Student: The target is rat secretoglobin family 2A member 1: SGSGCSILDEVIRGTINSTVTLHDYMKLVKPYVHDHFTANAVKQFKQCFLDQTNKTVENVGVMTEAIFNSESCQQPS

The starting binder is an antibody Fv: VH: QITLKESGPTLVKPTQTLTLTCTVSGFSLTDYDVNWIRQPPGKALEWLGVIWDGGKKRYNAAFMSRLTITKDNSKNQVVLTMNNMDPVDTATYYCARALDFINGGVFGYWGQGTLVTVSS VL: DIQMTQSPSSLSASVGDRVTITCKASQDINNYLAWYQQKPGKAPKLLIYDASNLRTGVPDRFSGSGYGTDFTFTISSLQPEDIATYFCQQSYSSPLTFGQGTKLEIK

Computed backbone of the complex, before any changes:
């Protein structure tokens, strides 16, 4: 389950989750963001999700978890 | 108290190399960027470049061939080196820090500036 | 390079007046636009970021708006201490660029 990269999975879930504020999201990605142009892109990306209706974001979450838990995304150990 | 302070020579001759030091306090260079910006007398501000918390650098292409920015995290110092100075480089030189880690490229904290005059 | 063009270049107004300054970017910069105040002999002071967000501690008579290429800075009721040069700055792309400034005077 997941994308095969636990950091990416954490970031994707943090992107979708509307209770994760822009501040907390930017703190989450800070180790991977080392210039302000990348920071601007990431900030705008999260803001787009925060601007969506709760129902839309919930549906994105449902789709994401269905994919993560699919046979196609099962990780052999 | 976040502070930045520029130091270095105030008079250089044409062709000489300018070295300015920005000494910071109230924050760590491992957490925040420092930018160099200059203002020729009576003219608009010009962004020279930045060194980010991880040490990555970006220079304005107009100055790239003669500009170097370095830092020493343990000394709280960022150093600007600009080669081959010309009278048109006469300006007040500032170092500045981003407002916060979310709003990079927006300068919330500035040094007082140092006027560098380039003349024979 | 993204050119930032301010209008007007200078402005004279009375205490209590509403003052409006515009800034036009040569290409779309979303809302990555800041406004600064600079008094003679002093470093710039950040007033507004992300086009409309007032920095903590800045009086609420200052405001900003805009998105894309056209941005407006407003002082709702001019005070004597607002004599300064005001300029915009884009933070969208390298190199970071500044407007030429608008000199504000009180008559």
């Amino acid at each position: 389950s997941g994308s095969g990269c636990s950091i990416l999975d954490e970031v994707i879930r943090g992107t979708i989750n509307s209770t994760v504020t822009l501040h907390d999201y930017m703190k989450l990605v800070k180790p991977y963001v080392h210039d302000h142009f990348t920071a601007n892109a990431v900030k705008q990306f999260k803001q787009c999700f925060l601007d969506q209706t709760n129902k839309t974001v919930e549906n994105v979450g449902v789709m994401t978890e269905a994919i993560f838990n699919s046979e196609s995304c099962q990780q052999p150990s | 108290q976040i502070t930045l302070k520029e130091s270095g020579p105030t008079l250089v001759k044409p062709t000489q190399t300018l070295t300015l030091t920005c000494t910071v306090s109230g924050f760590s260079l491992t957490d925040y960027d420092v930018n160099w910006i200059r203002q020729p007398p009576g003219k608009a501000l010009e962004w020279l470049g930045v060194i980010w918390d991880g040490g990555k650098k970006r220079y304005n292409a107009a100055f790239m061939s003669r500009l170097t920015i370095t830092k020493d995290n343990s000394k709280n110092q960022v150093v600007l080196t600009m080669n081959n100075m010309d009278p048109v480089d006469t300006a007040t030189y500032y170092c500045a820090r981003a407002l916060d880690f979310i709003n990079g490229g927006v300068f919330g904290y500035w040094g007082q500036g140092t006027l560098v005059t380039v003349s024979s | 390079d993204i050119q930032m063009t301010q209008s007007p270049s200078s402005l004279s107004a009375s205490v209590g007046d509403r003052v409006t300054i515009t800034c036009k970017a040569s290409q779309d910069i979303n809302n990555y636009l800041a406004w600064y105040q600079q008094k003679p002999g002093k470093a710039p002071k950040l007033l507004i970021y992300d086009a409309s967000n007032l920095r903590t501690g800045v009086p609420d008579r200052f405001s900003g708006s805009g998105y894309g290429t056209d941005f407006t800075f407003t002082i709702s009721s001019l005070q004597p201490e607002d004599i300064a040069t005001y300029f915009c700055q884009q933070s969208y792309s390298s190199p970071l660029t500044f407007g030429q400034g608008t000199k504000l005077e009180i008559k």

How does it sit?

Tutor: All structures and binding effects here are computed, not measured. Numbering is sequential along each chain; binder residues are marked heavy or light, and the rest are the target's.

The Fv covers a target loop and its flanking helices. Heavy Trp52 lies along His34, Asp35, His36 and Phe37, while heavy Phe101 and heavy Ile102 rest against His23 and Met26. Salt bridges join heavy Asp53 to Lys30, heavy Lys56 to Asp35, and light Asp50 to Lys43.

Student: Heavy Arg58 touches Phe37, heavy Phe101 spans His23 to Lys30, and light Tyr32 and light Ser91 hydrogen-bond to Asn40. Should I expect heavy Arg58Met and Phe101Tyr with light Tyr32Ser and Ser91Phe to leave binding intact, or change it?

Tutor: Leave it intact, by prediction, and the starting design remains the parent, our running best. This candidate has no reliable pose, so contacts cannot explain the result.

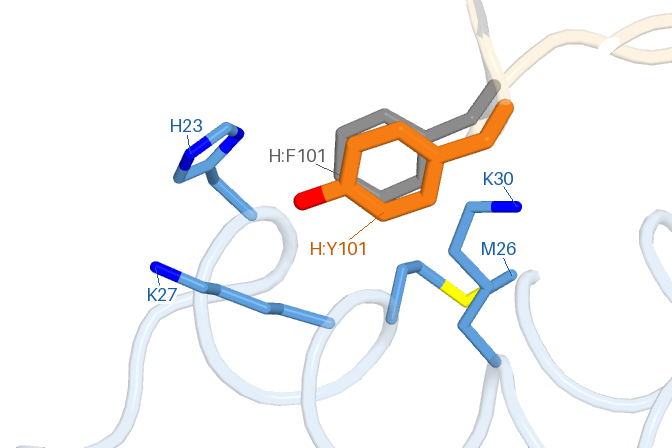
Heavy Phe101Tyr beside His23, Met26, Lys27 and Lys30, with the old side chain gray, the new orange and target residues blue. The close-ups each come from a single predicted structure, whose polar contacts are dashed; the text follows the consensus of the predictions, so the two can differ.

Student: Is a candidate with heavy Lys56Ala and Phe101Glu likely to gain or lose affinity? It replaces Asp35's salt-bridge partner and the ring against His23, Met26, Lys27 and Lys30.

Tutor: Likely to gain, by a large predicted margin, and it becomes the parent. Heavy Ala56 touches His34, and heavy Glu101 hydrogen-bonds to His23 and lies against Lys27, though some packing on Phe37 goes. An acid plausibly suits this lysine-bearing helix, but neither substitution can take sole credit.

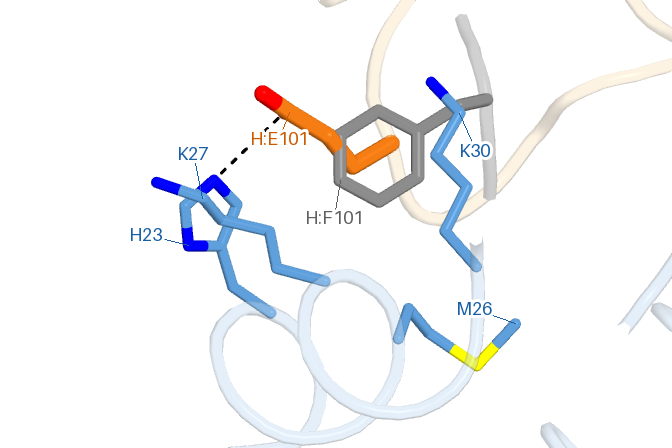
Heavy Phe101Glu with target His23, Met26, Lys27 and Lys30.

Student: Heavy Asp53 now touches Lys30, light Tyr32 bonds to Asn40, light Asp50 pairs with Lys43, and light Tyr92 holds Phe37 and Asn40. Say whether heavy Asp53Gln with light Tyr32Ser, Asp50Tyr and Tyr92Thr hurts or helps.

Tutor: It hurts predicted binding badly, and the pose is uncertain. Removing acids that face target lysines may contribute, though aromatic packing is given up too.

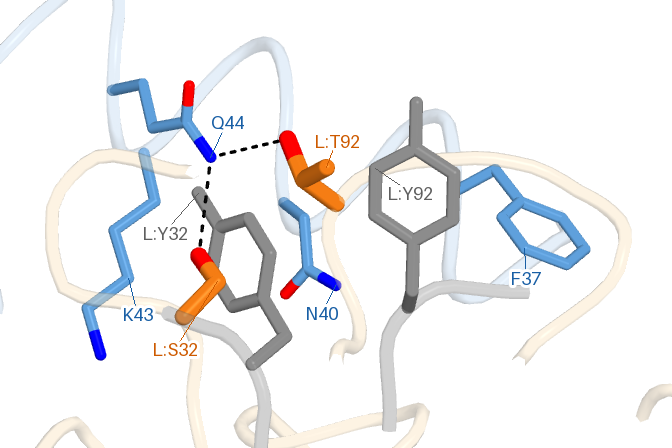
Light Tyr92Thr and Tyr32Ser with target Phe37, Asn40, Lys43 and Gln44.

Student: Would heavy Ala56Ser, Arg58Asp and Asn103Ser with light Tyr92Gln change binding? In the parent, the first two positions contact His34, the third bonds to Lys43, and the tyrosine meets Phe37 and Asn40.

Tutor: They change it for the worse, as modelled. Heavy Ser56 hydrogen-bonds to His34, but heavy Asp58 only grazes Asp35 and His36, and heavy Ser103 hardly reaches Lys43. Light Gln92 keeps the backbone bond to Asn40 while losing Phe37. Those losses, or an acid near Asp35, could be responsible.

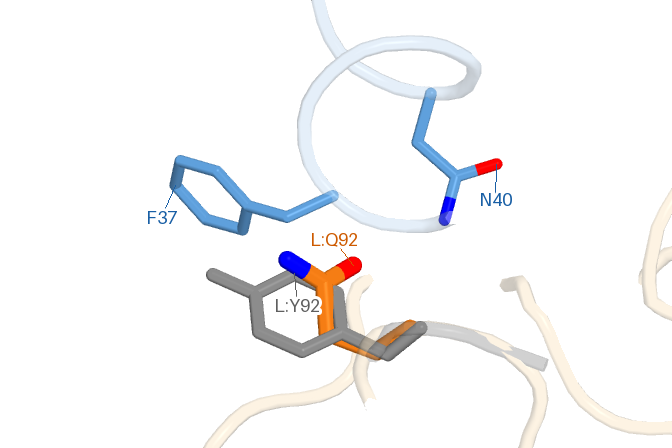
Light Tyr92Gln with target Phe37 and Asn40.

Student: Heavy Ile102 nestles against Leu22, His23 and Lys43. Is heavy Ile102Val likely to gain or lose affinity?

Tutor: Likely neither; computed affinity holds and the parent stays. Valine reaches the same residues, suggesting that isoleucine's extra carbon is dispensable.

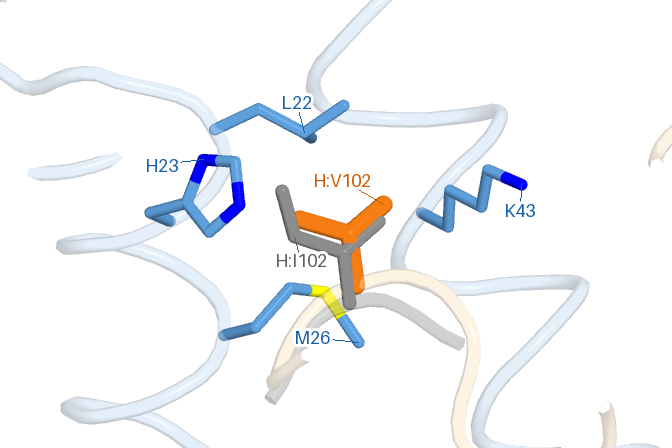
Heavy Ile102Val with target Leu22, His23, Met26 and Lys43.

Student: Heavy Glu101 bonds to His23 and touches Lys27. Does heavy Glu101Trp hurt or help?

Tutor: It hurts, with a large predicted loss and no dependable pose. This lone substitution suggests that the glutamate matters: tryptophan lacks its charge and may be too bulky against the helix.

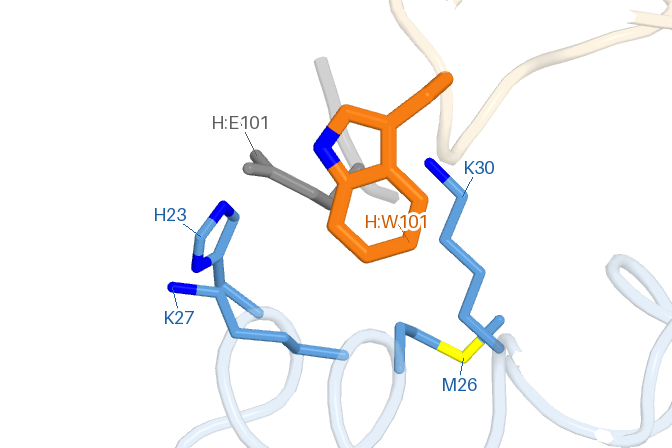
Heavy Glu101Trp with target His23, Met26, Lys27 and Lys30.

Student: Light Ser94 hydrogen-bonds to His36. Should I expect light Ser94Asn to leave binding intact, or change it?

Tutor: Leave it intact, the predictions say, so the parent stands. Asparagine keeps the bond and adds packing against His36, while heavy Trp47 loses touch with that histidine. Either small, neutral polar side chain seems adequate.

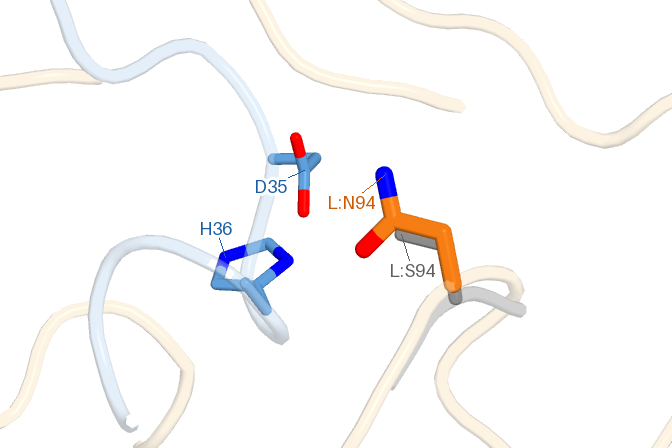
Light Ser94Asn with target Asp35 and His36.

Student: Heavy Trp52 rests on His34 and Asp35. Assess whether heavy Trp52Tyr is likely to gain or lose affinity.

Tutor: Likely to lose a great deal, by prediction. The binder cannot be placed with confidence, so the cause is unclear. Tyrosine's shape or hydroxyl may fit the loop poorly; being aromatic is apparently not enough.

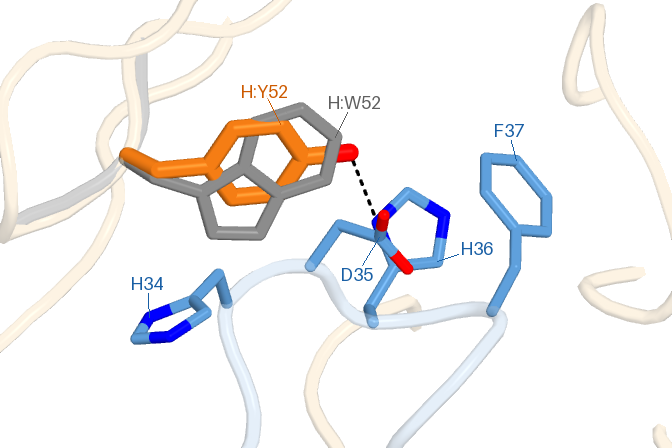
Heavy Trp52Tyr with target His34, Asp35, His36 and Phe37, the old binder overlaid on the new pose.

Student: Heavy Arg58 bonds to His34's backbone, heavy Ile102 touches Leu22, His23 and Lys43, light Tyr32 holds Asn40, and light Ser94 bonds to His36. Do heavy Arg58Leu and Ile102Val with light Tyr32Ala and Ser94Asn hurt or help?

Tutor: They help predicted binding slightly, and all four carry forward. Heavy Leu58 lies against Asp35, heavy Val102 keeps the same neighbours, and light Ala32 only brushes Asn40. Light Asn94 bonds to both backbone and side chain of His36, perhaps offsetting the lost tyrosine. The valine and asparagine are each neutral alone, so the gain has no clear single source.

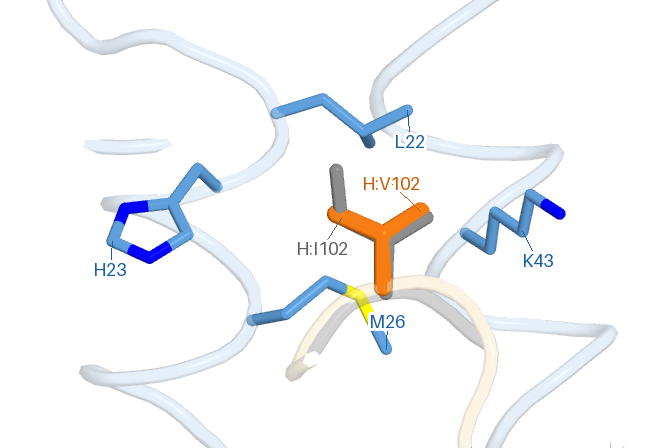
Heavy Ile102Val with target Leu22, His23, Met26 and Lys43.

Student: Light Asp50 forms a salt bridge with Lys43. Will light Asp50Ile leave binding intact, or change it?

Tutor: Change it, much for the worse in the prediction, with no trustworthy pose. Isoleucine cannot pair with a positive charge, so the salt bridge is probably an important anchor.

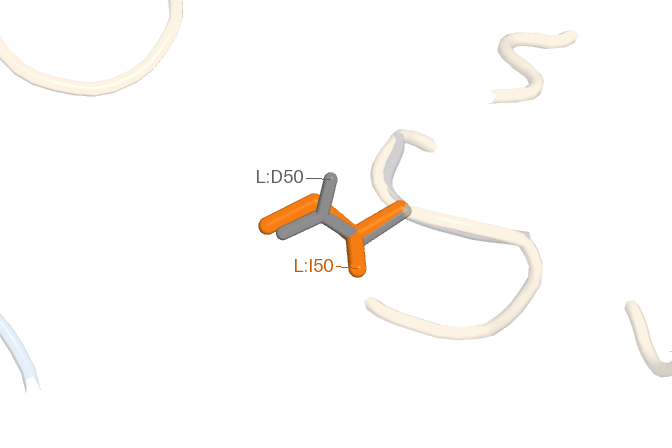
Light Asp50Ile, the old binder overlaid on the new pose, with no target residue near enough to draw.

Student: Heavy Gly104 scarcely contacts His36. Is heavy Gly104Leu likely to gain or lose affinity?

Tutor: Likely to gain a little, as computed, and this candidate becomes the parent. Leucine settles against Lys30 and Ala39, and heavy Val102 reaches Met26, although heavy Asp31 loses its backbone bond to Lys30. The new side chain probably fills space that glycine leaves empty; a lysine's hydrocarbon stem can offer a nonpolar surface.

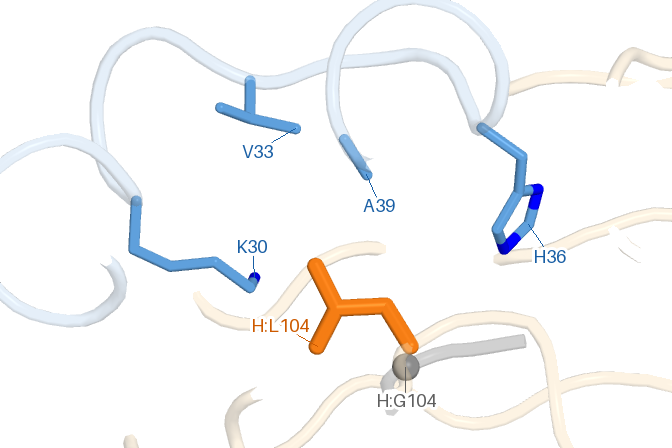
Heavy Gly104Leu with target Lys30, Val33, His36 and Ala39.

Student: Heavy Leu58 leans on Asp35. Say whether the reversal, heavy Leu58Arg, hurts or helps.

Tutor: Neither, by prediction, so leucine stays. Arginine regains its bond to His34's backbone, while light Ser91 and light Tyr92 lose their backbone bonds to the target. These changes may cancel out.

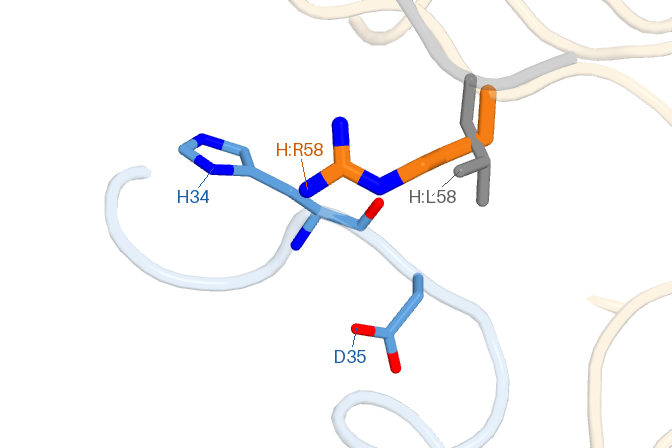
Heavy Leu58Arg with target His34 and Asp35.

Student: His36 is bonded by light Asn94, flanked by light Leu96, and grazed by heavy Asn35 and heavy Val50. Should heavy Asn35Arg and Val50Tyr with light Asn94Asp and Leu96Tyr leave binding intact, or change it?

Tutor: Change it, with modelled binding far worse. No pose is clear enough to inspect, but adding so much bulk and charge around one histidine may overcrowd it.

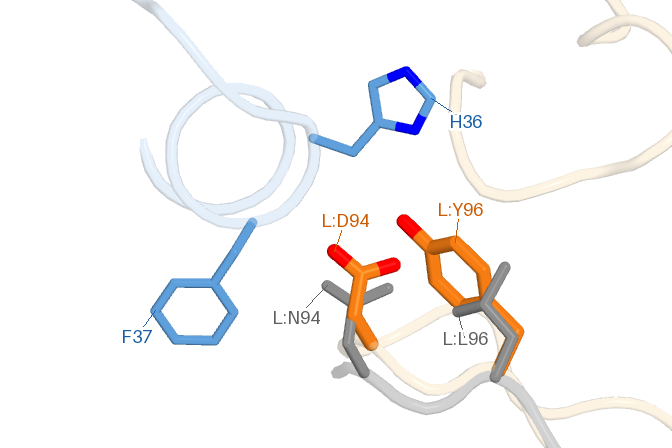
Light Asn94Asp and Leu96Tyr with target His36 and Phe37, the old binder overlaid on the new pose.

Student: Heavy Trp52 covers His34 through His36 and bonds to His34's backbone, light Asn30 bonds to Gln44, and heavy Gly54 and light Pro95 make no lasting contact. Would heavy Trp52Phe and Gly54Ala with light Asn30Ile and Pro95Thr gain or lose affinity?

Tutor: Likely neither; affinity is expected to hold, and the parent is kept. Heavy Phe52 still lies on His34 and Asp35, and light Ile30 touches Gln44, both without the hydrogen bond. Tyrosine's trouble at heavy position 52 may therefore be its hydroxyl, though the accompanying substitutions could be compensating here.

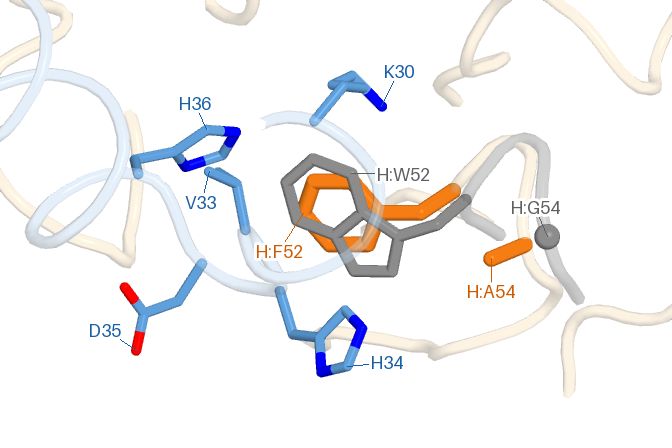
Heavy Trp52Phe and Gly54Ala with target Lys30, Val33, His34, Asp35 and His36.

Student: Do heavy Trp52Glu and Val102Ile with light Ser91Gly and Asn94Tyr hurt or help? The old residues meet, respectively, the His34 loop, the patch around Leu22 and Met26, Asn40, and His36.

Tutor: They hurt predicted binding severely, leaving the pose unresolved. Isoleucine is tolerated in earlier parents, so I would sooner suspect an acid replacing the ring beside Asp35, or tyrosine crowding His36.

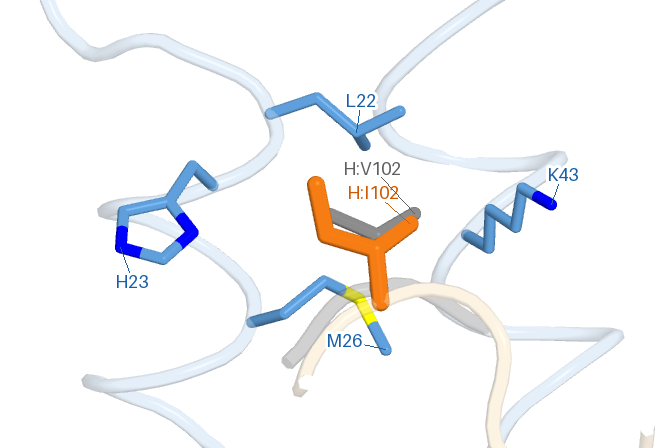
Heavy Val102Ile with target Leu22, His23, Met26 and Lys43.

Student: Heavy Trp52 covers the loop, heavy Asp100 has no stable contact, light Asp50 pairs with Lys43, and light Ser91's backbone bonds to Asn40. Should I expect heavy Trp52Asn and Asp100Thr with light Asp50Tyr and Ser91Thr to leave binding intact, or change it?

Tutor: Change it, greatly for the worse by prediction. The new contacts are uncertain, but heavy Trp52 and light Asp50 are each sensitive to a lone substitution, so losing both is a plausible cause.

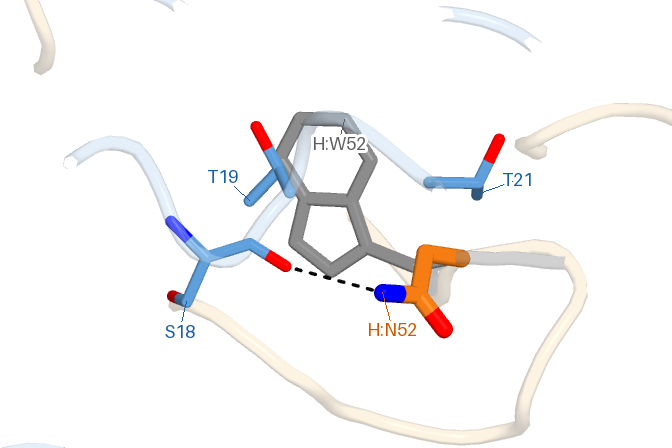
Heavy Trp52Asn with target Ser18, Thr19 and Thr21, the old binder overlaid on the new pose.

Student: Which design comes out best overall?

Tutor: The one carrying heavy Lys56Ala, Arg58Leu, Phe101Glu, Ile102Val and Gly104Leu with light Tyr32Ala and Ser94Asn. It is predicted to bind far better than the start, with moderate confidence in its interface: VH: QITLKESGPTLVKPTQTLTLTCTVSGFSLTDYDVNWIRQPPGKALEWLGVIWDGGAKLYNAAFMSRLTITKDNSKNQVVLTMNNMDPVDTATYYCARALDEVNLGVFGYWGQGTLVTVSS VL: DIQMTQSPSSLSASVGDRVTITCKASQDINNALAWYQQKPGKAPKLLIYDASNLRTGVPDRFSGSGYGTDFTFTISSLQPEDIATYFCQQSYSNPLTFGQGTKLEIK

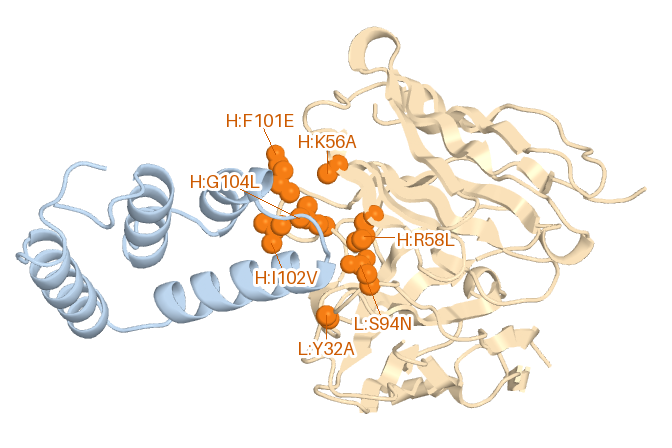
The final complex, with the target pale blue, the binder pale orange and side chains that differ from the start as orange spheres.

Student: What does this target want from a binder?

Tutor: The predictions favor acids facing its basic helices: heavy Glu101 at His23, light Asp50 at Lys43 and, on less direct evidence, heavy Asp33 and heavy Asp53 at Lys30. They favor tryptophan, or possibly phenylalanine, at heavy 52 over the loop, valine or isoleucine at heavy 102, and, slightly, leucine at heavy 104. His36 suits serine or asparagine at light 94 beside light Leu96, while the backbone of light 91 and 92 holds Asn40. Heavy 58 accepts leucine or arginine.

They disfavor tryptophan at heavy 101, a hydrophobic replacement for light Asp50, and tyrosine at heavy 52. Judging only from combined substitutions, they also disfavor smaller polar residues at heavy 52 and added bulk around His36.